# An antibody Fv against a bacterial ShKT domain-containing protein

A tryptophan, the only one in the target sequence, sits in the middle of a largely helical binding site flanked by charged side chains. The target is a ShKT domain-containing protein from unclassified Deltaproteobacteria, and the sequence may be one domain of it. All structures and binding effects here are predictions, not measurements.

Target: MLLGGSQKSAEQVVVSERSKIHGIAQSLGLSDGTAAMVSGATRHSCLETCQLKDDLCRSSDTICDIAKQHHDAEFSDTCLWASTLCTEAKDSCRRCEP

Starting Fv: VH: EVQLVESGGGLVQPGGSLRLSCAASGFSVSNQQIHWVRQAPGKGLEWVAYIYLPQSSTSYADSVKGRFTISADTSKNTAYLQMNSLRAEDTAVYYCARFNPRPVSDDDSTYWGQGTLVTVSS VL: DIQMTQSPSSLSASVGDRVTITCRASQSIDDDLAWYQQKPGKAPKLLIYSASSLQSGVPSRFSGSGSGTDFTLTISSLQPEDFATYYCQQLYSLRTTFGQGTKVEIK

The two are predicted to dock like this:
Amino acid sequence: MLLGGSQKSAEQVVVSERSKIHGIAQSLGLSDGTAAMVSGATRHSCLETCQLKDDLCRSSDTICDIAKQHHDAEFSDTCLWASTLCTEAKDSCRRCEP
Amino acid sequence: EVQLVESGGGLVQPGGSLRLSCAASGFSVSNQQIHWVRQAPGKGLEWVAYIYLPQSSTSYADSVKGRFTISADTSKNTAYLQMNSLRAEDTAVYYCARFNPRPVSDDDSTYWGQGTLVTVSS
Amino acid sequence: DIQMTQSPSSLSASVGDRVTITCRASQSIDDDLAWYQQKPGKAPKLLIYSASSLQSGVPSRFSGSGSGTDFTLTISSLQPEDFATYYCQQLYSLRTTFGQGTKVEIK
Repeated sequence: MLLGGSQKSAEQVVVSERSKIHGIAQSLGLSDGTAAMVSGATRHSCLETCQLKDDLCRSSDTICDIAKQHHDAEFSDTCLWASTLCTEAKDSCRRCEP
Repeated sequence: EVQLVESGGGLVQPGGSLRLSCAASGFSVSNQQIHWVRQAPGKGLEWVAYIYLPQSSTSYADSVKGRFTISADTSKNTAYLQMNSLRAEDTAVYYCARFNPRPVSDDDSTYWGQGTLVTVSS
Repeated sequence: DIQMTQSPSSLSASVGDRVTITCRASQSIDDDLAWYQQKPGKAPKLLIYSASSLQSGVPSRFSGSGSGTDFTLTISSLQPEDFATYYCQQLYSLRTTFGQGTKVEIK
């Protein structure tokens, strides 16, 4: 949780974490709402897939914690976007592990 | 005030079709997870499908895949469940719901409609 | 899909009793669990989200605990309006699933 960050400081963190999530989602072949993603996926071992899920979900948690602190509609929408991708990444990790 | 109102339920013969509507107010379907959940008489809750437009994401329970289609019309702020090839085991109250895996406030948490009854019988 | 197993399937209790309902997931779901109350003819009502967070407007006699695979809903002092069926739900997967339900009846 960020120490009482300003609105501008919170916006900068959210942008940074969103960018991380976009990168991981593309690597995992998840639809993040940007251009067609069919041909962006990278093959990963099961361990790598689940580590990427952890990284994505950690970034999602950061965004959602900021949304709780700042009560901002844009942050709340971004939290839902991020947590939905985290949920999809969890499914990818689960399916990878028999 | 958040509201979800289902409509379109009724009596239909096996093999028939129905289209359910879920009209939302107090929020936009364009940026929320919308789910259909059904409950057969005297039975528990069974997830059916979801749509999340920002990621163009849909999925279906195995029991309905290939027969049901979820969609949304943002201009009407309404989600739909097209049900084809209906079977007796599809008889249930159908709820639409907004689910949020990580709510940040009570206002953006889970909300259910009142349900609409679908009866599939000869 | 992730299976959610509730126990017991039903129980009888008196006003004032402490009631405990458990929910077990077939795999870890972290704290991505909700508890609902449902009365006949009504939609489910959210009680607890994120395993332990009390929804606004829900009496403080309701509490949730657990993480991973084992979760508990507790009603510290059962009231007449609490006779209902209770469900857990995992939101760890977009393919969300529910427990079978626990019917709480008056003794």

Binder residues carry H: or L: for the heavy or light chain, numbered sequentially along each chain, and target residues have no prefix. Each candidate is built on the template, the best design so far, and compared with it.

At the start, H:Y52 lies against that tryptophan, W81, and against L80 and T84. H:R102 pairs with D61 and D65, while L:D30 and L:D32 pair with K90.

## CDR-H1 and CDR-H3 around L80

Once H:Q32->D is made, the predicted interaction with the target is severely undermined. The glutamine only grazes D77 and L80, yet the aspartate candidate has no reliable pose. A negative charge beside D77 may be repelled, though that is only an inference.

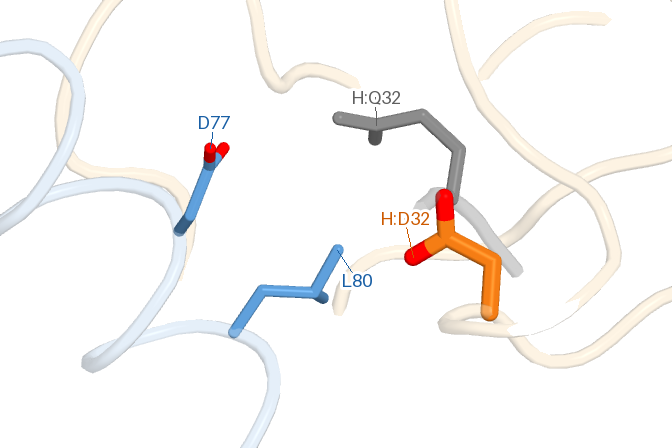
H:Q32->D near D77 and L80, with the old side chain gray, the new one orange and target residues blue. Only one of the repeated predictions is pictured each time, with dashes for its possible hydrogen bonds; the text counts only contacts that most of the models share.

Predicted binding by the H:P101->I candidate resembles that of the template. Proline skims L80, S83 and T87, whereas isoleucine rests on S83 and T84. The light chain meanwhile loses contacts, including the L:D32 salt bridge to K90, which may cancel the gain. Proline stays.

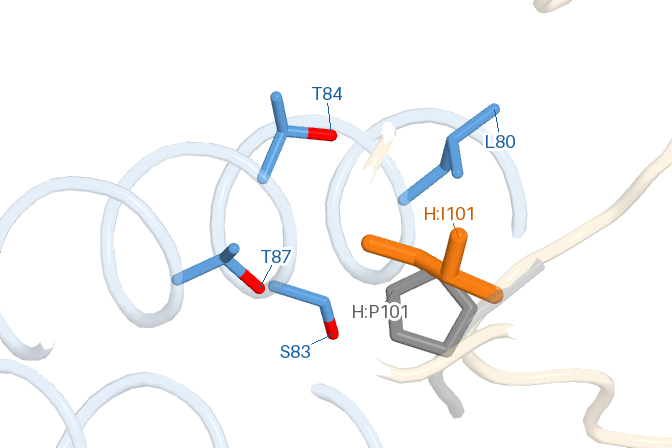
H:P101->I with L80, S83, T84 and T87.

## The charged flanks and CDR-H2

The candidate with H:R102->Y, L:D32->F and L:Y92->L is a worse predicted binder than the template. H:Y102 lies on C64 and C79 but cannot replace the arginine's salt bridges to D61 and D65. L:F32 gives up its bridge to K90, and L:L92 turns from K90 to T87. Lost charge pairing is a likely cost, though no substitution is isolated, and none is kept.

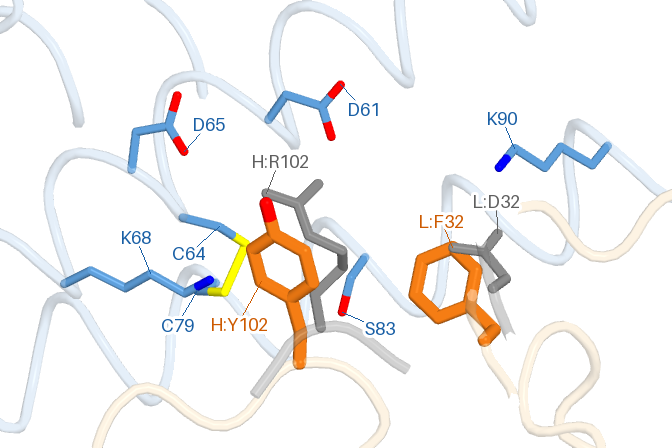
H:R102->Y and L:D32->F with D61, C64, D65, C79 and K90.

With H:Q55->I and L:L94->F together, the modelled interaction is reinforced. H:I55 keeps the backbone hydrogen bond to S31 and the packing on S31, D32 and L85, while leaving W81 and T84. L:F94 stays on T87 and E88 and trades T84 for D91. Nonpolar contact with L85 may suit isoleucine, but the contacts do not clearly explain the gain. This candidate becomes the template.

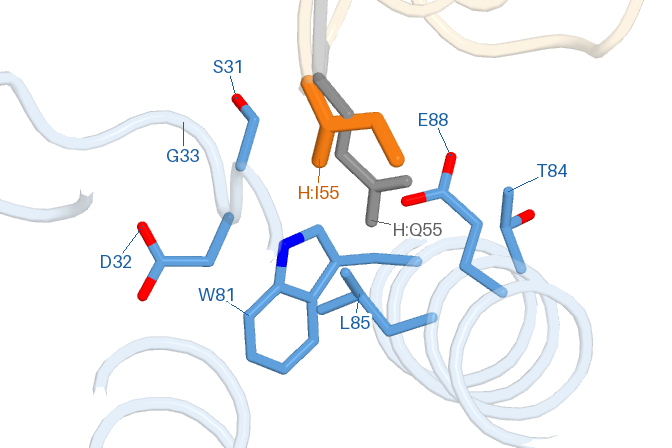
H:Q55->I with S31, D32, W81, T84 and L85.

## Heavy-chain packing at C79 and W81

Once H:V104->W is made, the computed interaction is greatly weakened. Valine nestles against A67, K68 and C79. Tryptophan keeps K68 and hydrogen-bonds to S76, but leaves A67 and C79, and the distant L:D32 bridge to K90 breaks. The indole is probably too bulky for this spot and shifts the Fv. Valine is retained.

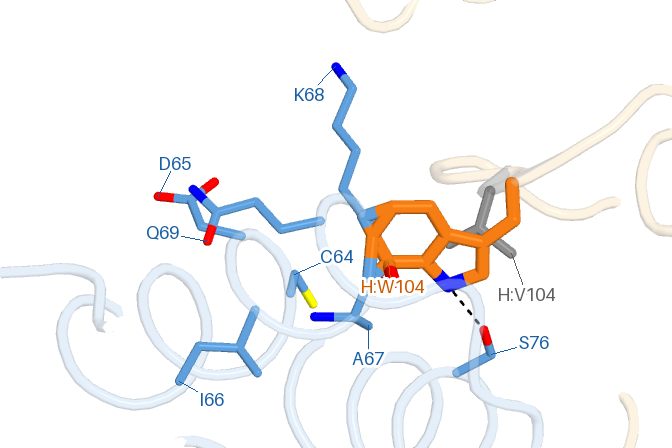
H:V104->W with A67, K68 and S76, the old binder laid onto the new pose.

Predicted binding by the candidate with H:Y52->N, H:I55->W and H:R102->Y falls far behind that of the template. No dependable pose emerges. The substitutions remove the ring on L80, W81 and T84, add bulk beside S31 and D32, and take away the charge that pairs with D61. Any of these could be responsible, and all are dropped.

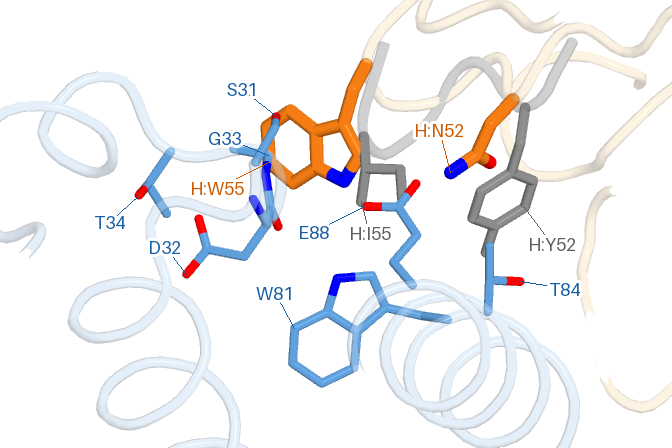
H:I55->W and H:Y52->N with S31, D32, W81 and T84, the variant laid onto the earlier design's pose.

The candidate with H:Y52->L, H:V104->T and L:D32->T is expected to be a much worse binder than the template, which stays in place. Again the pose is uncertain. The ring at W81 is gone, a hydroxyl enters the valine's largely nonpolar niche, and K90 loses a partner. Both this candidate and the last lack an aromatic at H:52, which suggests a role for the ring without proving one.

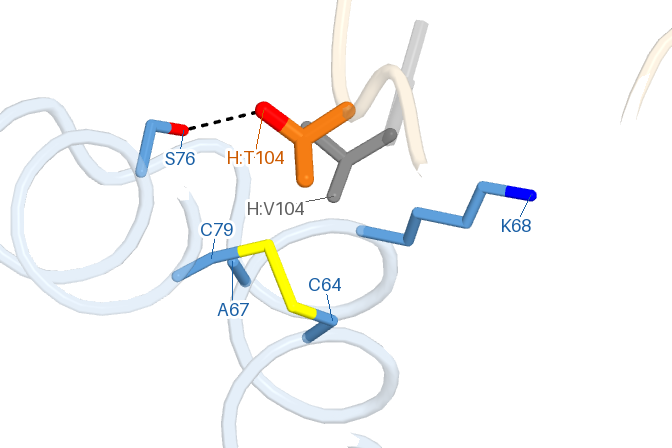
H:V104->T with C64, A67, K68, S76 and C79.

With H:Y52->F and L:Y92->R, the predicted interaction is undermined. Phenylalanine preserves the packing on L80, W81 and T84 but loses the hydrogen bond to the W81 backbone. L:R92 brings a positive charge close to K90, and the L:D32 salt bridge disappears. Either the missing hydroxyl or the repulsion could account for the decline, and neither substitution is kept.

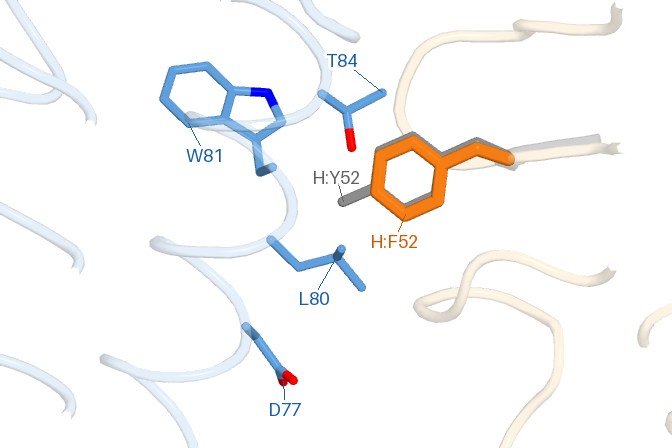
H:Y52->F with D77, L80, W81 and T84.

## CDR-L3 at K90 and R94

Once L:Y92->D is made, the predicted interaction is strengthened. Tyrosine simply leans on K90. Aspartate keeps that contact and forms salt bridges to both K90 and R94, while L:I2 and L:Q27 settle against R94. This basic patch appears to favor an acid, consistent with the poorer result of the arginine candidate. L:D92 joins the template.

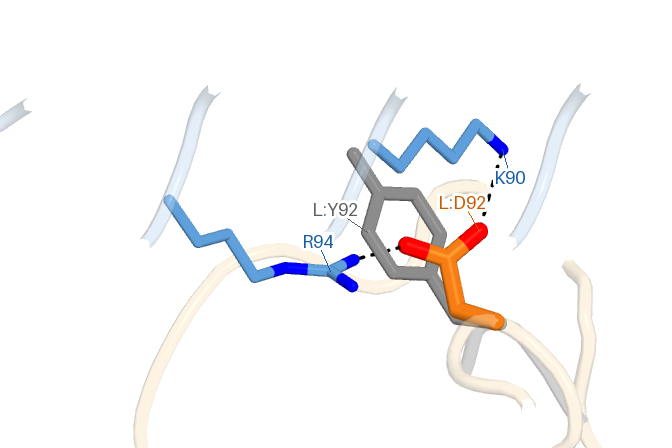
L:Y92->D with K90 and R94.

## The heavy-chain edges and the light-chain loops

Modelled binding by the H:V104->L candidate matches that of the template. Leucine covers C64, A67, K68 and C79 as valine does, and also reaches S76. The niche seems to accept a slightly longer aliphatic side chain without rewarding it, so valine remains.

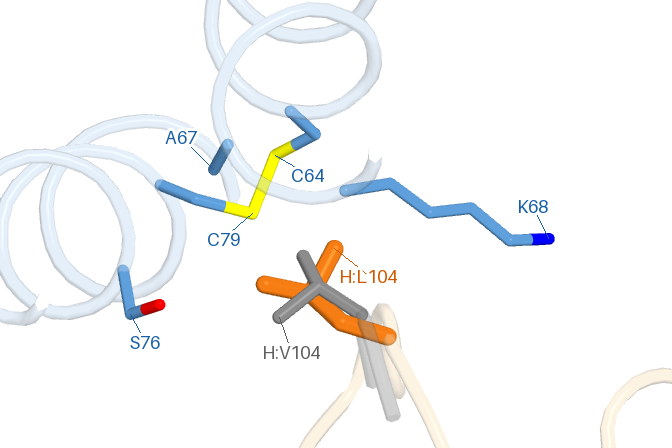
H:V104->L with C64, A67, K68, S76 and C79.

The H:S57->N candidate is predicted to be about as good a binder as the template. Asparagine hydrogen-bonds to E88 just as serine does, and H:I55 slips off L85. One neutral donor apparently serves as well as the other, and the template is unchanged.

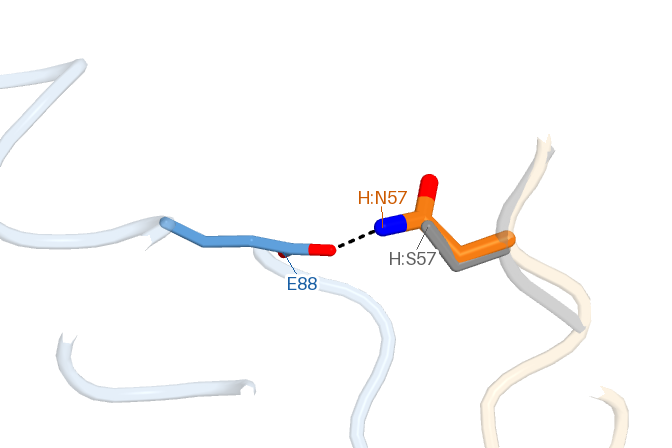
H:S57->N with E88.

Due to H:I55->V, H:V104->I and L:D92->P in combination, the computed interaction is weakened. H:V55 loses the backbone hydrogen bond to S31. H:I104 moves from C64, K68 and C79 toward the target's H71, D72 and S76. Proline gives up the bridges to K90 and R94, and L:I2 and L:Q27 also leave R94. That loss is a plausible cause, though the effects cannot be separated. The candidate is set aside.

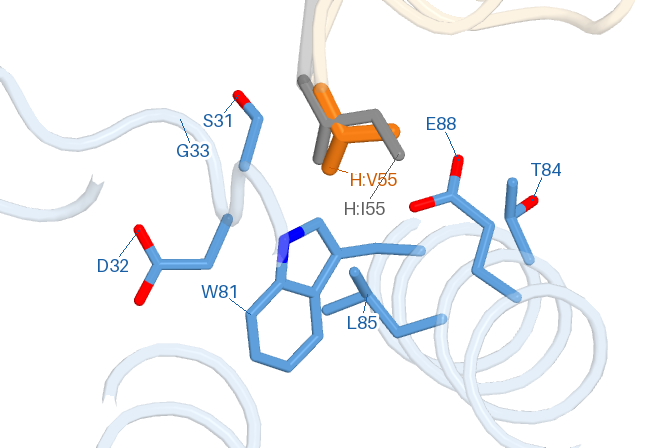
H:I55->V with S31, D32, T84 and L85.

Once H:P54->L and H:I55->V are made, the predicted interaction is undermined. Proline only brushes D32 and G33, while leucine reaches W81. Valine keeps the backbone bond to S31 and the contact with D32, but no longer packs on S31 or L85. The shorter side chain, or a loop loosened by losing proline, may outweigh the new contact. Neither is carried forward.

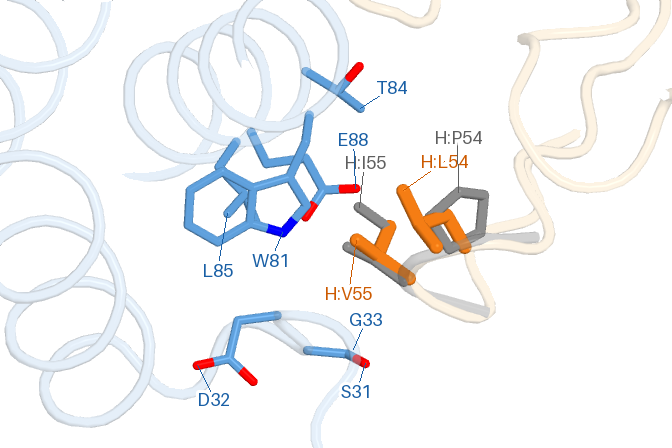
H:I55->V and H:P54->L with S31, D32, G33, W81 and L85.

Predicted binding by the candidate with H:S57->K, L:S53->N and L:F94->S surpasses that of the template. Lysine replaces the hydrogen bond to E88 with a salt bridge and packing. L:S94 exchanges the ring's packing on E88 and D91 for side-chain and backbone hydrogen bonds to D91. L:53 has no lasting target contact before or after. Better polar matching to the acids probably helps, although credit cannot be divided. All three enter the template.

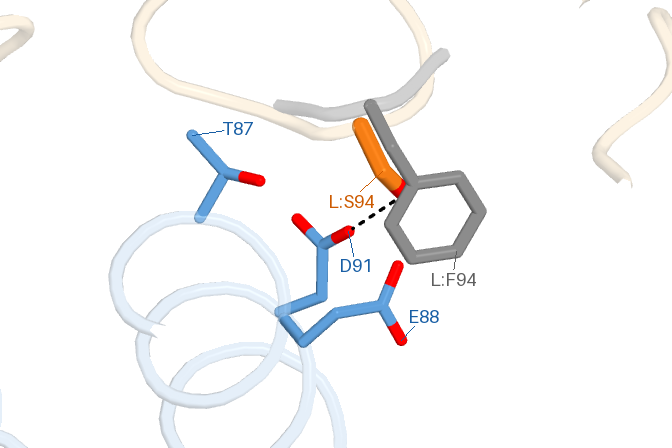
L:F94->S with T87, E88 and D91.

## CDR-H2 beside S31 and T84

The H:I55->T candidate is expected to bind about as well as the template. Threonine retains the backbone bond to S31 and the packing on S31 and D32. It loses L85, and H:R102 leaves C79, at little apparent cost. Isoleucine stays.

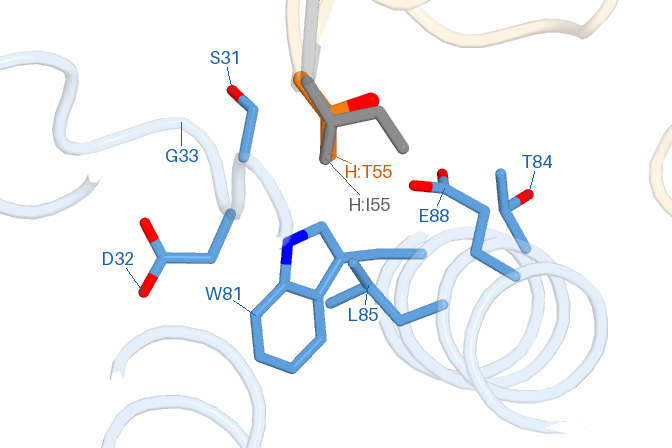
H:I55->T with S31, D32 and L85.

With H:Y50->W, the modelled interaction is essentially undisturbed. Tyrosine is only just within reach of T84 and E88, whereas tryptophan sits against T84. H:R102 again leaves C79, possibly offsetting the added contact, and tyrosine is kept.

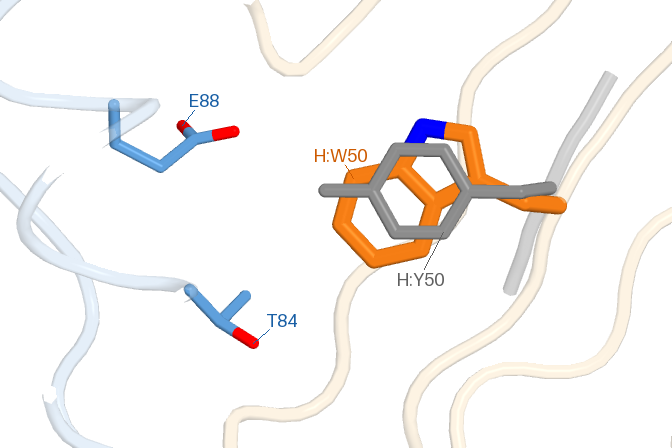
H:Y50->W with T84 and E88.

## What the target wants

The best design differs from the start by H:Q55->I, H:S57->K, L:S53->N, L:Y92->D and L:L94->S. It is predicted to bind far better, with a confidently modelled interface.

Final Fv: VH: EVQLVESGGGLVQPGGSLRLSCAASGFSVSNQQIHWVRQAPGKGLEWVAYIYLPISKTSYADSVKGRFTISADTSKNTAYLQMNSLRAEDTAVYYCARFNPRPVSDDDSTYWGQGTLVTVSS VL: DIQMTQSPSSLSASVGDRVTITCRASQSIDDDLAWYQQKPGKAPKLLIYSASNLQSGVPSRFSGSGSGTDFTLTISSLQPEDFATYYCQQLDSSRTTFGQGTKVEIK

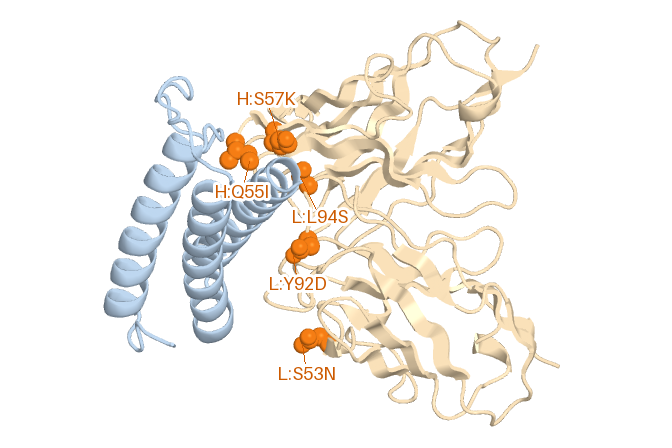
The final complex, with the target pale blue, the binder pale orange and side chains that differ from the start as orange spheres.

The predictions favor a packed center with matched charges around it. In the center, they favor tyrosine at H:52, its ring on L80, W81 and T84 and its hydroxyl available to the W81 backbone. H:N31 and H:Q33 add hydrogen bonds to D77 and T84. H:104 suits valine or leucine against C64, A67, K68 and C79, and H:55 accepts isoleucine or threonine at the S31 loop.

Around this center, the favored arrangement places acids at L:30, L:32 and L:92 facing the K90 and R94 patch, arginine at H:102 facing D61 and D65, lysine at H:57 facing E88, and serines at L:93 and L:94 bonding to D91. Among these, only the aspartate at L:92 is shown to help on its own.

The predictions argue most directly against aspartate at H:32 and tryptophan at H:104. On the weaker evidence of combined substitutions, they also disfavor replacing H:Y52, shortening H:I55 to valine, removing the charges at H:102, L:32 or L:92, and placing a positive charge beside K90.